# Mutating a nanobody against a secreted Streptomycetaceae protein

The target is a secreted protein from Streptomycetaceae, or possibly one domain of it: MRRTERTLAVTALTACALIGVATGPAAASGDVLLPHPGPEGLVWVEEWTGDGGVASGGAWEKLPTVLTVACEGGGDVRVTMSQESEVAAFTVDCPAGEAAVGSVTMDPGVVRSGSFVIGVDASADTIRWALTVTQPES

The starting binder is a 118-residue nanobody: ELQLVESGGGLVQAGGSLTVSCAASGFTESYTESHWSRQAPGKERELVATIWYKGRKFYADTVKGRFTISRDNAKNTLYLQMNSLKPEDTAMYYCARDGPTVFFRLYWGQGTQVTVSG

The predicted pose of the binder on its target:
Amino acid sequence: MRRTERTLAVTALTACALIGVATGPAAASGDVLLPHPGPEGLVWVEEWTGDGGVASGGAWEKLPTVLTVACEGGGDVRVTMSQESEVAAFTVDCPAGEAAVGSVTMDPGVVRSGSFVIGVDASADTIRWALTVTQPES
Amino acid sequence: ELQLVESGGGLVQAGGSLTVSCAASGFTESYTESHWSRQAPGKERELVATIWYKGRKFYADTVKGRFTISRDNAKNTLYLQMNSLKPEDTAMYYCARDGPTVFFRLYWGQGTQVTVSG
């Protein structure tokens, strides 16, 4: 199954301050926008184009959560993460000609244990994007 | 076609043991996680155990030390070994795996009932 950068976004919830999304240089060019997230990865969408999303489970609230999106193709993507309610939202600008990366780090407790849904609303059907979710231990 | 089929549930006495299994078909290699959840009547579904891509495991505090999640990639099967069972463990047990990135879908099996008496 195949599939898969900058506005500073700050999502503040009652329990924790979230660091805003940092825009960075283009991801490695070629076939892969984001590499496999490694042993701490919950989600890897290697590539998708246009609107999409993913539902997953297995998040543990005792761990922090990092949601990362890379995109390219001219326009932007709005990224949301939800459980009973929205727990994070941010936008990544997607330059034509190079990929950009945005991410949000959520402190332990922001994402509750269990299932979550991530939505990606692309401003154009031609925007190519990738997504990872990780829960590092430290 | 992607399918998850749980089996191995049944009636067991408190203090006993049981293994439930989840056979997957149509799935290719997963690079993320698989997990067991459970739902007792009138309760919300709760996450019980997760096994991550490289074998990292996590458990709910209520089952830690009593339950063990494992998988056999050659058989494409997920297991949950449940020891020292308590009446509070009575629930429908579901396995789940990540699914395609379109349409917001998590694949779930039909569930297998575990009933702990005494």

Numbering runs sequentially along each chain, not by an antibody scheme. All structures and binding changes here come from computation, not from laboratory measurement.

The site combines target strands, including Leu42 to Val45 and the glycine-rich Gly53 to Gly58, with loops carrying His36 to Gly41, Trp48, Trp60 and Glu137. The nanobody meets it with its three binding loops, CDR1 to CDR3, and part of its framework. Each step mutates the parent, meaning the best binder so far.

## Step 1: Tyr31Phe, Tyr59Phe and Phe104Lys

Binder Tyr31 (CDR1) rests against target His36 and Trp44, while Tyr59 (CDR2) grazes target Trp60. Phe104 (CDR3) covers target Gly52, Gly53, Val117 and Gly119.

These mutations appear to impair predicted binding severely, so the parent stays. The variant cannot be placed reliably. A charged lysine probably suits a glycine and valine surface poorly, but its effect is not isolated.

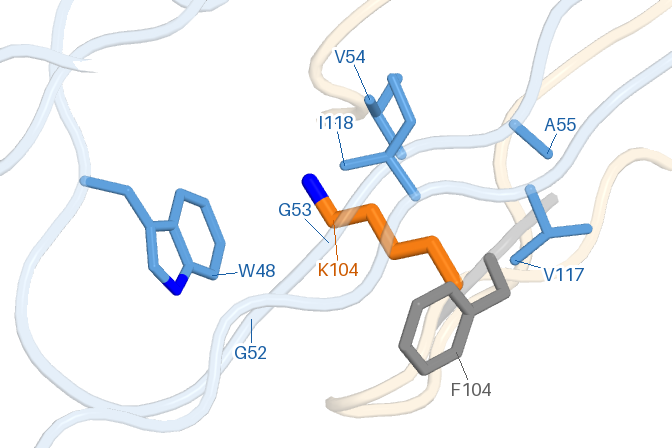
Phe104Lys near target Gly52, Gly53 and Val117, with the old side chain gray, the new one orange and target residues blue. Only one of the repeated predictions is pictured each time, with dashes for its possible hydrogen bonds; the discussion ignores those that don't recur across predictions.

## Step 2: Trp52Thr and Leu106Met

Trp52 (CDR2) lies against target Glu40, Leu42 and Gln135, and Leu106 (CDR3) against target Ser56 and Gly57.

Carrying both mutations, the binder is predicted to interact more weakly than the parent, and they are dropped. No dependable pose emerges, though threonine plausibly covers too little of the surface that tryptophan spans.

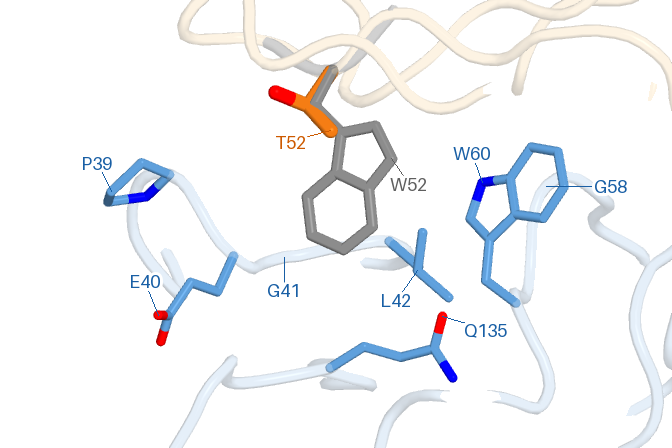
Trp52Thr, overlaid on the parent's pose, beside target Glu40, Leu42 and Gln135.

## Step 3: Tyr31Gln, Asp98Thr and Thr101Ser

Binder Tyr31 contacts target His36 and Trp44. In CDR3, Asp98 skims target Ser56, while Thr101 touches target Val45 and shares a backbone hydrogen bond with target Gly53.

The computed call for this trio is that binding is down, and the parent stands. The new contacts are uncertain. Losing an aromatic ring, a charge or a methyl group could each contribute.

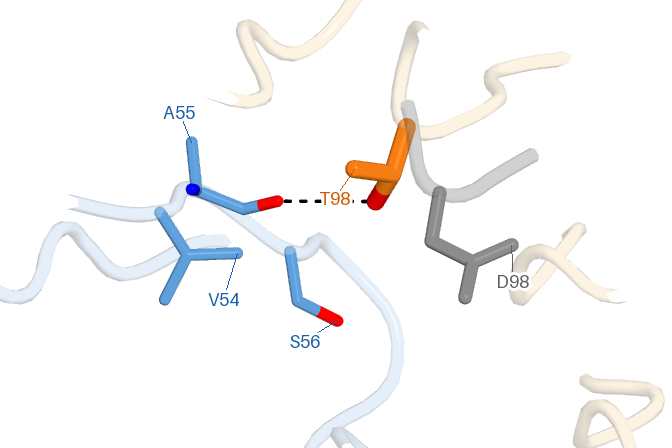
Asp98Thr beside target Val54, Ala55 and Ser56.

## Step 4: Tyr53His and Arg105Tyr

Tyr53 (CDR2) leans on target His36, and Arg105 (CDR3) only brushes target Ala55.

According to the structural model, the pair greatly decreases binding and is discarded. There is no trustworthy pose, and the modest original contacts do not explain so large a loss.

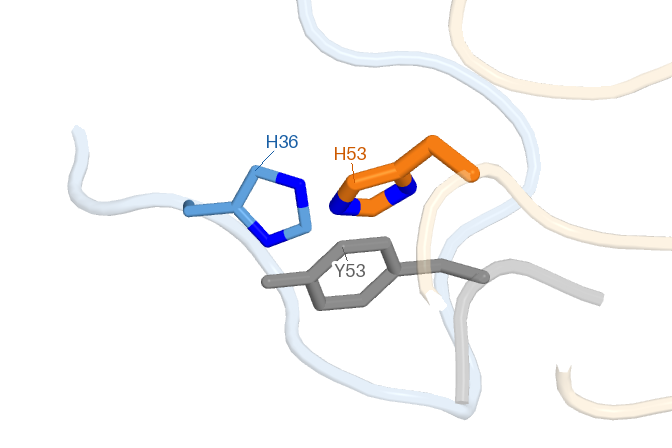
Tyr53His next to target His36.

## Step 5: Tyr53Thr, Phe58Trp and Thr101Leu

Binder Tyr53 meets target His36, Phe58 (CDR2) sits against target Trp60 and Leu63, and Thr101 contacts target Val45 and Gly53.

If you make these mutations, predicted binding goes down sharply, so the parent is retained. The variant's position is unresolved. Larger side chains at binder positions 58 and 101 may crowd the interface, or threonine at 53 may reach too little of it.

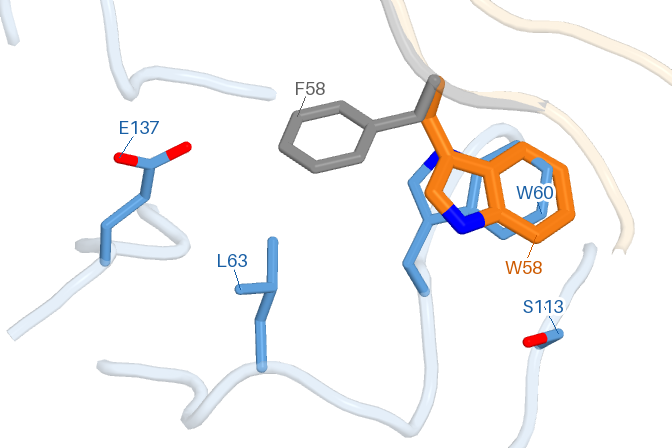
Phe58Trp, overlaid on the parent's pose, near target Trp60 and Leu63.

## Step 6: Tyr31Phe and Leu106Phe

Binder Tyr31, against target His36 and Trp44, loses its hydroxyl. Leu106, over target Ser56 and Gly57, becomes aromatic.

The pair appears to impair modelled binding and is not kept. Without a reliable pose, it is unclear whether the missing hydroxyl or the added bulk is responsible.

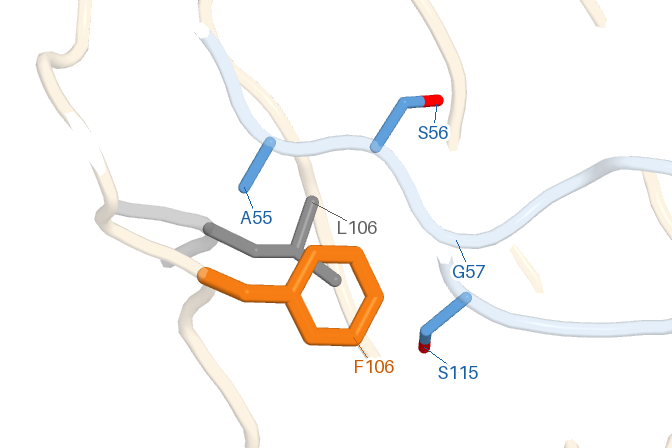
Leu106Phe beside target Ala55, Ser56 and Gly57.

## Step 7: Glu33Thr and Phe58Asn

Glu33 (CDR1) hydrogen-bonds to target Ser56, and binder Phe58 rests on target Trp60 and Leu63. Both become smaller, neutral, polar residues.

With these mutations, the binder forms a far stronger predicted interaction and becomes the new parent.

Thr33 hydrogen-bonds to the backbone of target Leu42, and Asn58 still touches target Trp60. Binder His35 and Trp52 gain hydrogen bonds to the target backbone at Gly57 and Gly58, respectively. Binder Leu47 trades target Gly58 for Ser113, and binder Tyr31 leaves target His36.

Glycine has no side chain to shield its backbone, so trimming the binder may let neighbouring polar groups settle against this strand. Neither mutation can be credited alone.

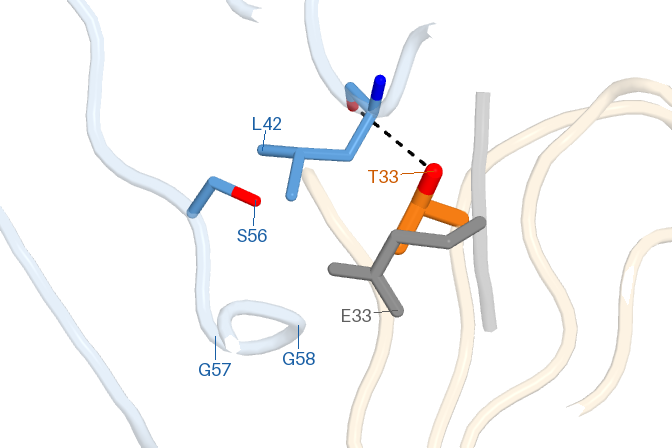
Glu33Thr among target Leu42, Ser56, Gly57 and Gly58.

## Step 8: Trp52His, Tyr53Gln and Phe103Asn

Binder Trp52 contacts target Glu40, Leu42 and Gln135 and bonds to the Gly58 backbone. Binder Tyr53 now nestles among target His36, Pro37, Gly41, Leu42 and Val43. Phe103 (CDR3) has no consistent partner.

Here the prediction is that binding is down, and the parent stays.

His52 touches target Leu42 and hydrogen-bonds to the backbone of Pro39 and Gly41. Gln53 keeps only target His36, with a hydrogen bond, while Asn103 grazes target Gly53. The new bonds probably fail to repay the lost packing, since polar groups must give up water to form them.

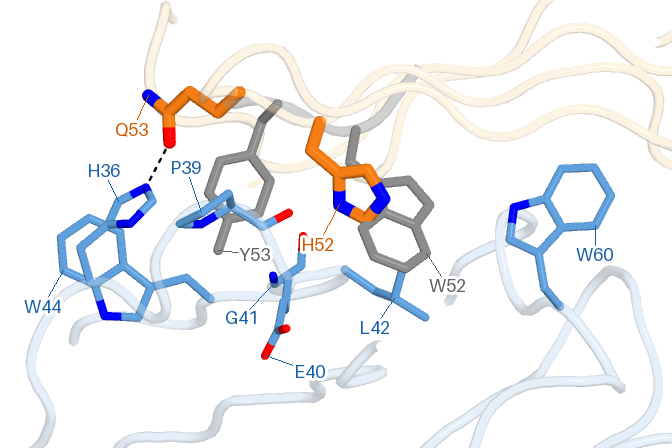
Trp52His and Tyr53Gln near target His36, Pro39, Gly41 and Leu42.

## Step 9: Thr33Trp and Arg56Tyr

Binder Thr33 bonds to the backbone of target Leu42, and Arg56 (CDR2) forms a salt bridge with target Glu137.

In the model, these mutations decrease binding steeply and are set aside. No convincing pose is found. Tryptophan may be too large for threonine's space, and tyrosine cannot preserve the salt bridge.

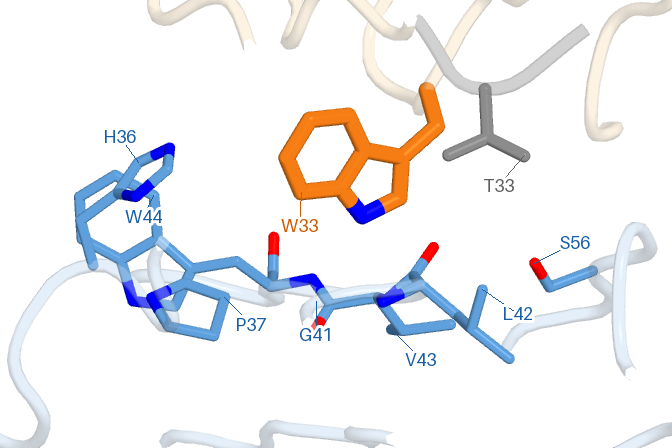
Thr33Trp among target His36, Leu42, Trp44 and Ser56.

## Step 10: Tyr53Met, Pro100Ala and Val102Pro

Binder Tyr53 lies among target His36, Pro37 and Gly41 to Val43. In CDR3, Pro100 makes no lasting contact, while Val102 touches target Trp48 and Gly53.

Make these mutations and predicted binding goes up, so all three pass into the new parent.

Met53 keeps the tyrosine's partners and adds target Trp44. Ala100 still lacks a steady partner, and Pro102 retains only target Trp48. Flexible, nonpolar methionine may fit this patch better than a rigid ring, although relocating a proline could also help by reshaping CDR3.

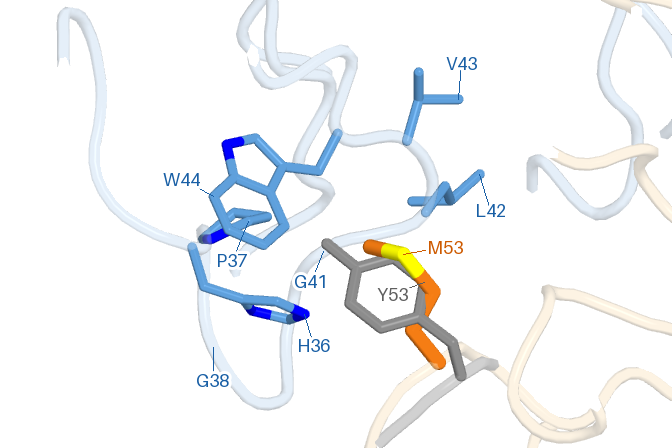
Tyr53Met among target His36, Pro37, Leu42, Val43 and Trp44.

## Step 11: Trp52Ile, Lys54Gly and Thr101Gly

Binder Trp52 now spans target Glu40, Leu42, Leu63 and Gln135 and bonds to the Gly58 backbone. Lys54 (CDR2) lies along target His36, Gly38 and Pro39, and binder Thr101 brushes target Trp48.

The trio appears to impair computed binding, leaving the parent in place.

Ile52 reaches only target Glu40, Gly41 and Leu42, and Gly54 hardly meets that loop. Gly101 gains a backbone hydrogen bond with target Gly53, and binder Arg56 and Asn58 gain hydrogen bonds to target Gln135 and Glu137, respectively. These seem insufficient to replace the lost side chains.

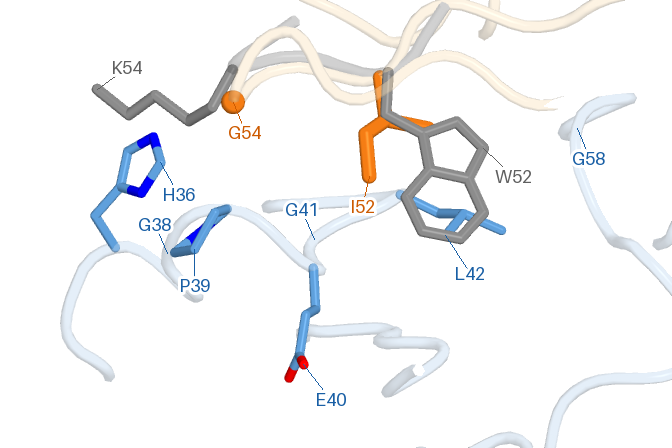
Trp52Ile and Lys54Gly beside target His36 and Gly38 to Leu42.

## Step 12: Thr32Tyr and Trp52Ile

Thr32 (CDR1) has no stable target contact, whereas binder Trp52 bridges target Glu40, Leu42, Gly58, Leu63 and Gln135.

Carrying this pair, the binder is expected to interact far more weakly than the parent, which is retained.

Tyr32 just reaches target Leu42, and Ile52 keeps only target Glu40. Binder Tyr31 regains target His36 and Trp44, but binder Leu47 and Phe104 lose target Ser113 and Trp48, respectively. Losing tryptophan's broad ring is a likely cause, though Tyr32 may contribute.

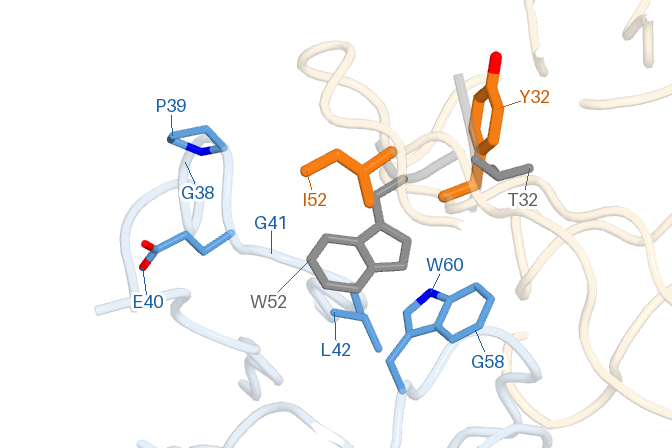
Trp52Ile and Thr32Tyr near target Glu40, Leu42 and Gly58.

## Step 13: Arg105Gly and Leu106Phe

Binder Arg105 lightly touches target Ala55, and binder Leu106 covers target Ser56 and Gly57.

The modelled call for this pair is that binding is down, so neither is carried forward.

Gly105 still skims target Ala55, and Phe106 adds that residue to leucine's partners. However, binder Phe104 loses target Trp48 and Val54, and binder Met53 loses target Pro37. Extra bulk or glycine's flexibility may unsettle CDR3, so that a local gain costs contacts elsewhere.

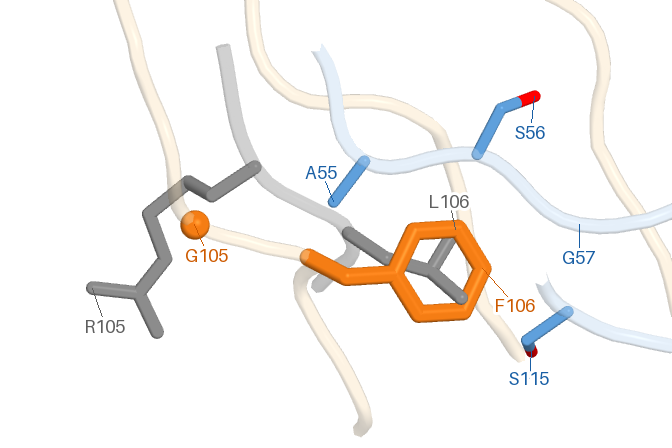
Leu106Phe and Arg105Gly beside target Ala55, Ser56 and Gly57.

## Step 14: Thr50Arg, Arg56Trp and Tyr59Lys

Thr50 (CDR2) fits against target Gly58 and Trp60, hydrogen-bonding to the latter. Binder Arg56 now only grazes target Pro39, Glu40 and Glu137, as binder Tyr59 does target Trp60.

According to the model, these mutations greatly decrease binding, and the parent stands.

The binder shifts position: Arg50 meets target Leu42, Trp56 lies on target His36, Gly38 and Pro39, and Lys59 finds no steady partner. Binder Tyr31 and Thr32 gain contacts, but Thr33 loses its bond to target Leu42. Arginine may be too long for threonine's place, although the three effects cannot be separated.

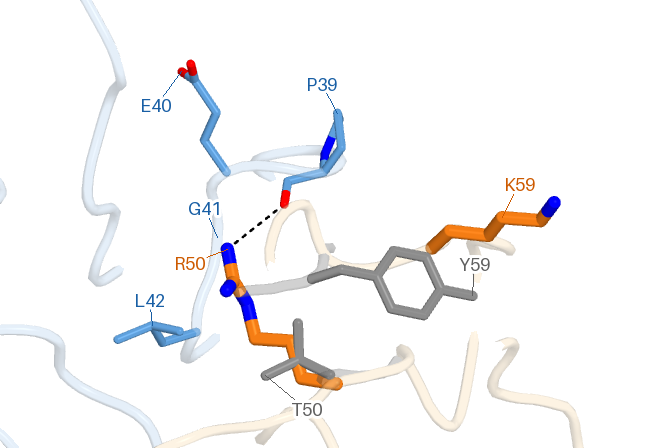
Thr50Arg and Tyr59Lys, with the parent overlaid on the new pose, and target Pro39 to Leu42.

## Step 15: Trp52Ile and Thr101Gly

Binder Trp52 contacts target Glu40, Leu42, Gly58, Leu63 and Gln135, while binder Thr101 skims target Trp48.

If you make both mutations, predicted binding falls sharply, and the parent is kept.

Ile52 holds only target Glu40 and Gly101 has no persistent contact, although binder Arg56 gains a hydrogen bond to the backbone of target Gln135. The missing tryptophan is again the likeliest cause. Step 11 differs only by Lys54Gly and loses less, so that glycine seems to soften the damage, perhaps by letting CDR2 adjust.

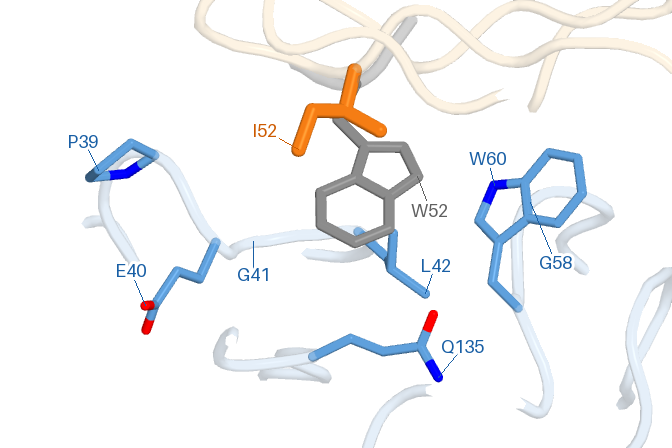
Trp52Ile near target Glu40, Leu42, Gly58 and Gln135.

## The final design

The best design comes from step 10 and carries Glu33Thr, Tyr53Met, Phe58Asn, Pro100Ala and Val102Pro. Its interface is confidently modelled, and its predicted binding is far better than the starting binder's.

Its sequence is: ELQLVESGGGLVQAGGSLTVSCAASGFTESYTTSHWSRQAPGKERELVATIWMKGRKNYADTVKGRFTISRDNAKNTLYLQMNSLKPEDTAMYYCARDGATPFFRLYWGQGTQVTVSG

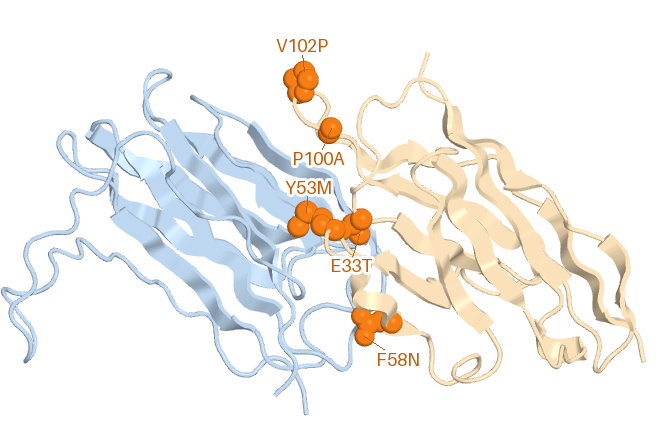
The final complex, with the target pale blue, the binder pale orange and side chains that differ from the start as orange spheres.

## What this target wants from a binder

The predictions favor compact polar residues near the target's accessible backbone and Trp60. Binder Thr33 bonds to target Leu42, Thr50 to target Trp60, and Asp98 to target Ser56 and Gly57, while Asn58 rests on target Trp60.

They also favor broad packing around these. Binder position 52 prefers tryptophan, which offers both a wide ring and a hydrogen bond to target Gly58. Flexible, nonpolar Met53 suits the patch between target His36 and Trp44. In CDR3, Pro102 and aromatic Phe104 meet target Trp48, and aliphatic Leu106 covers target Ser56 and Gly57. Framework Asp61, never mutated, supplies a salt bridge to target Lys62.

The predictions disfavor variants with smaller residues at binder position 52, bulky ones at 33 or 50, small polar ones at 53, lysine at 104, or methionine or phenylalanine at 106. Because every step combines mutations, these preferences for individual positions remain inferences.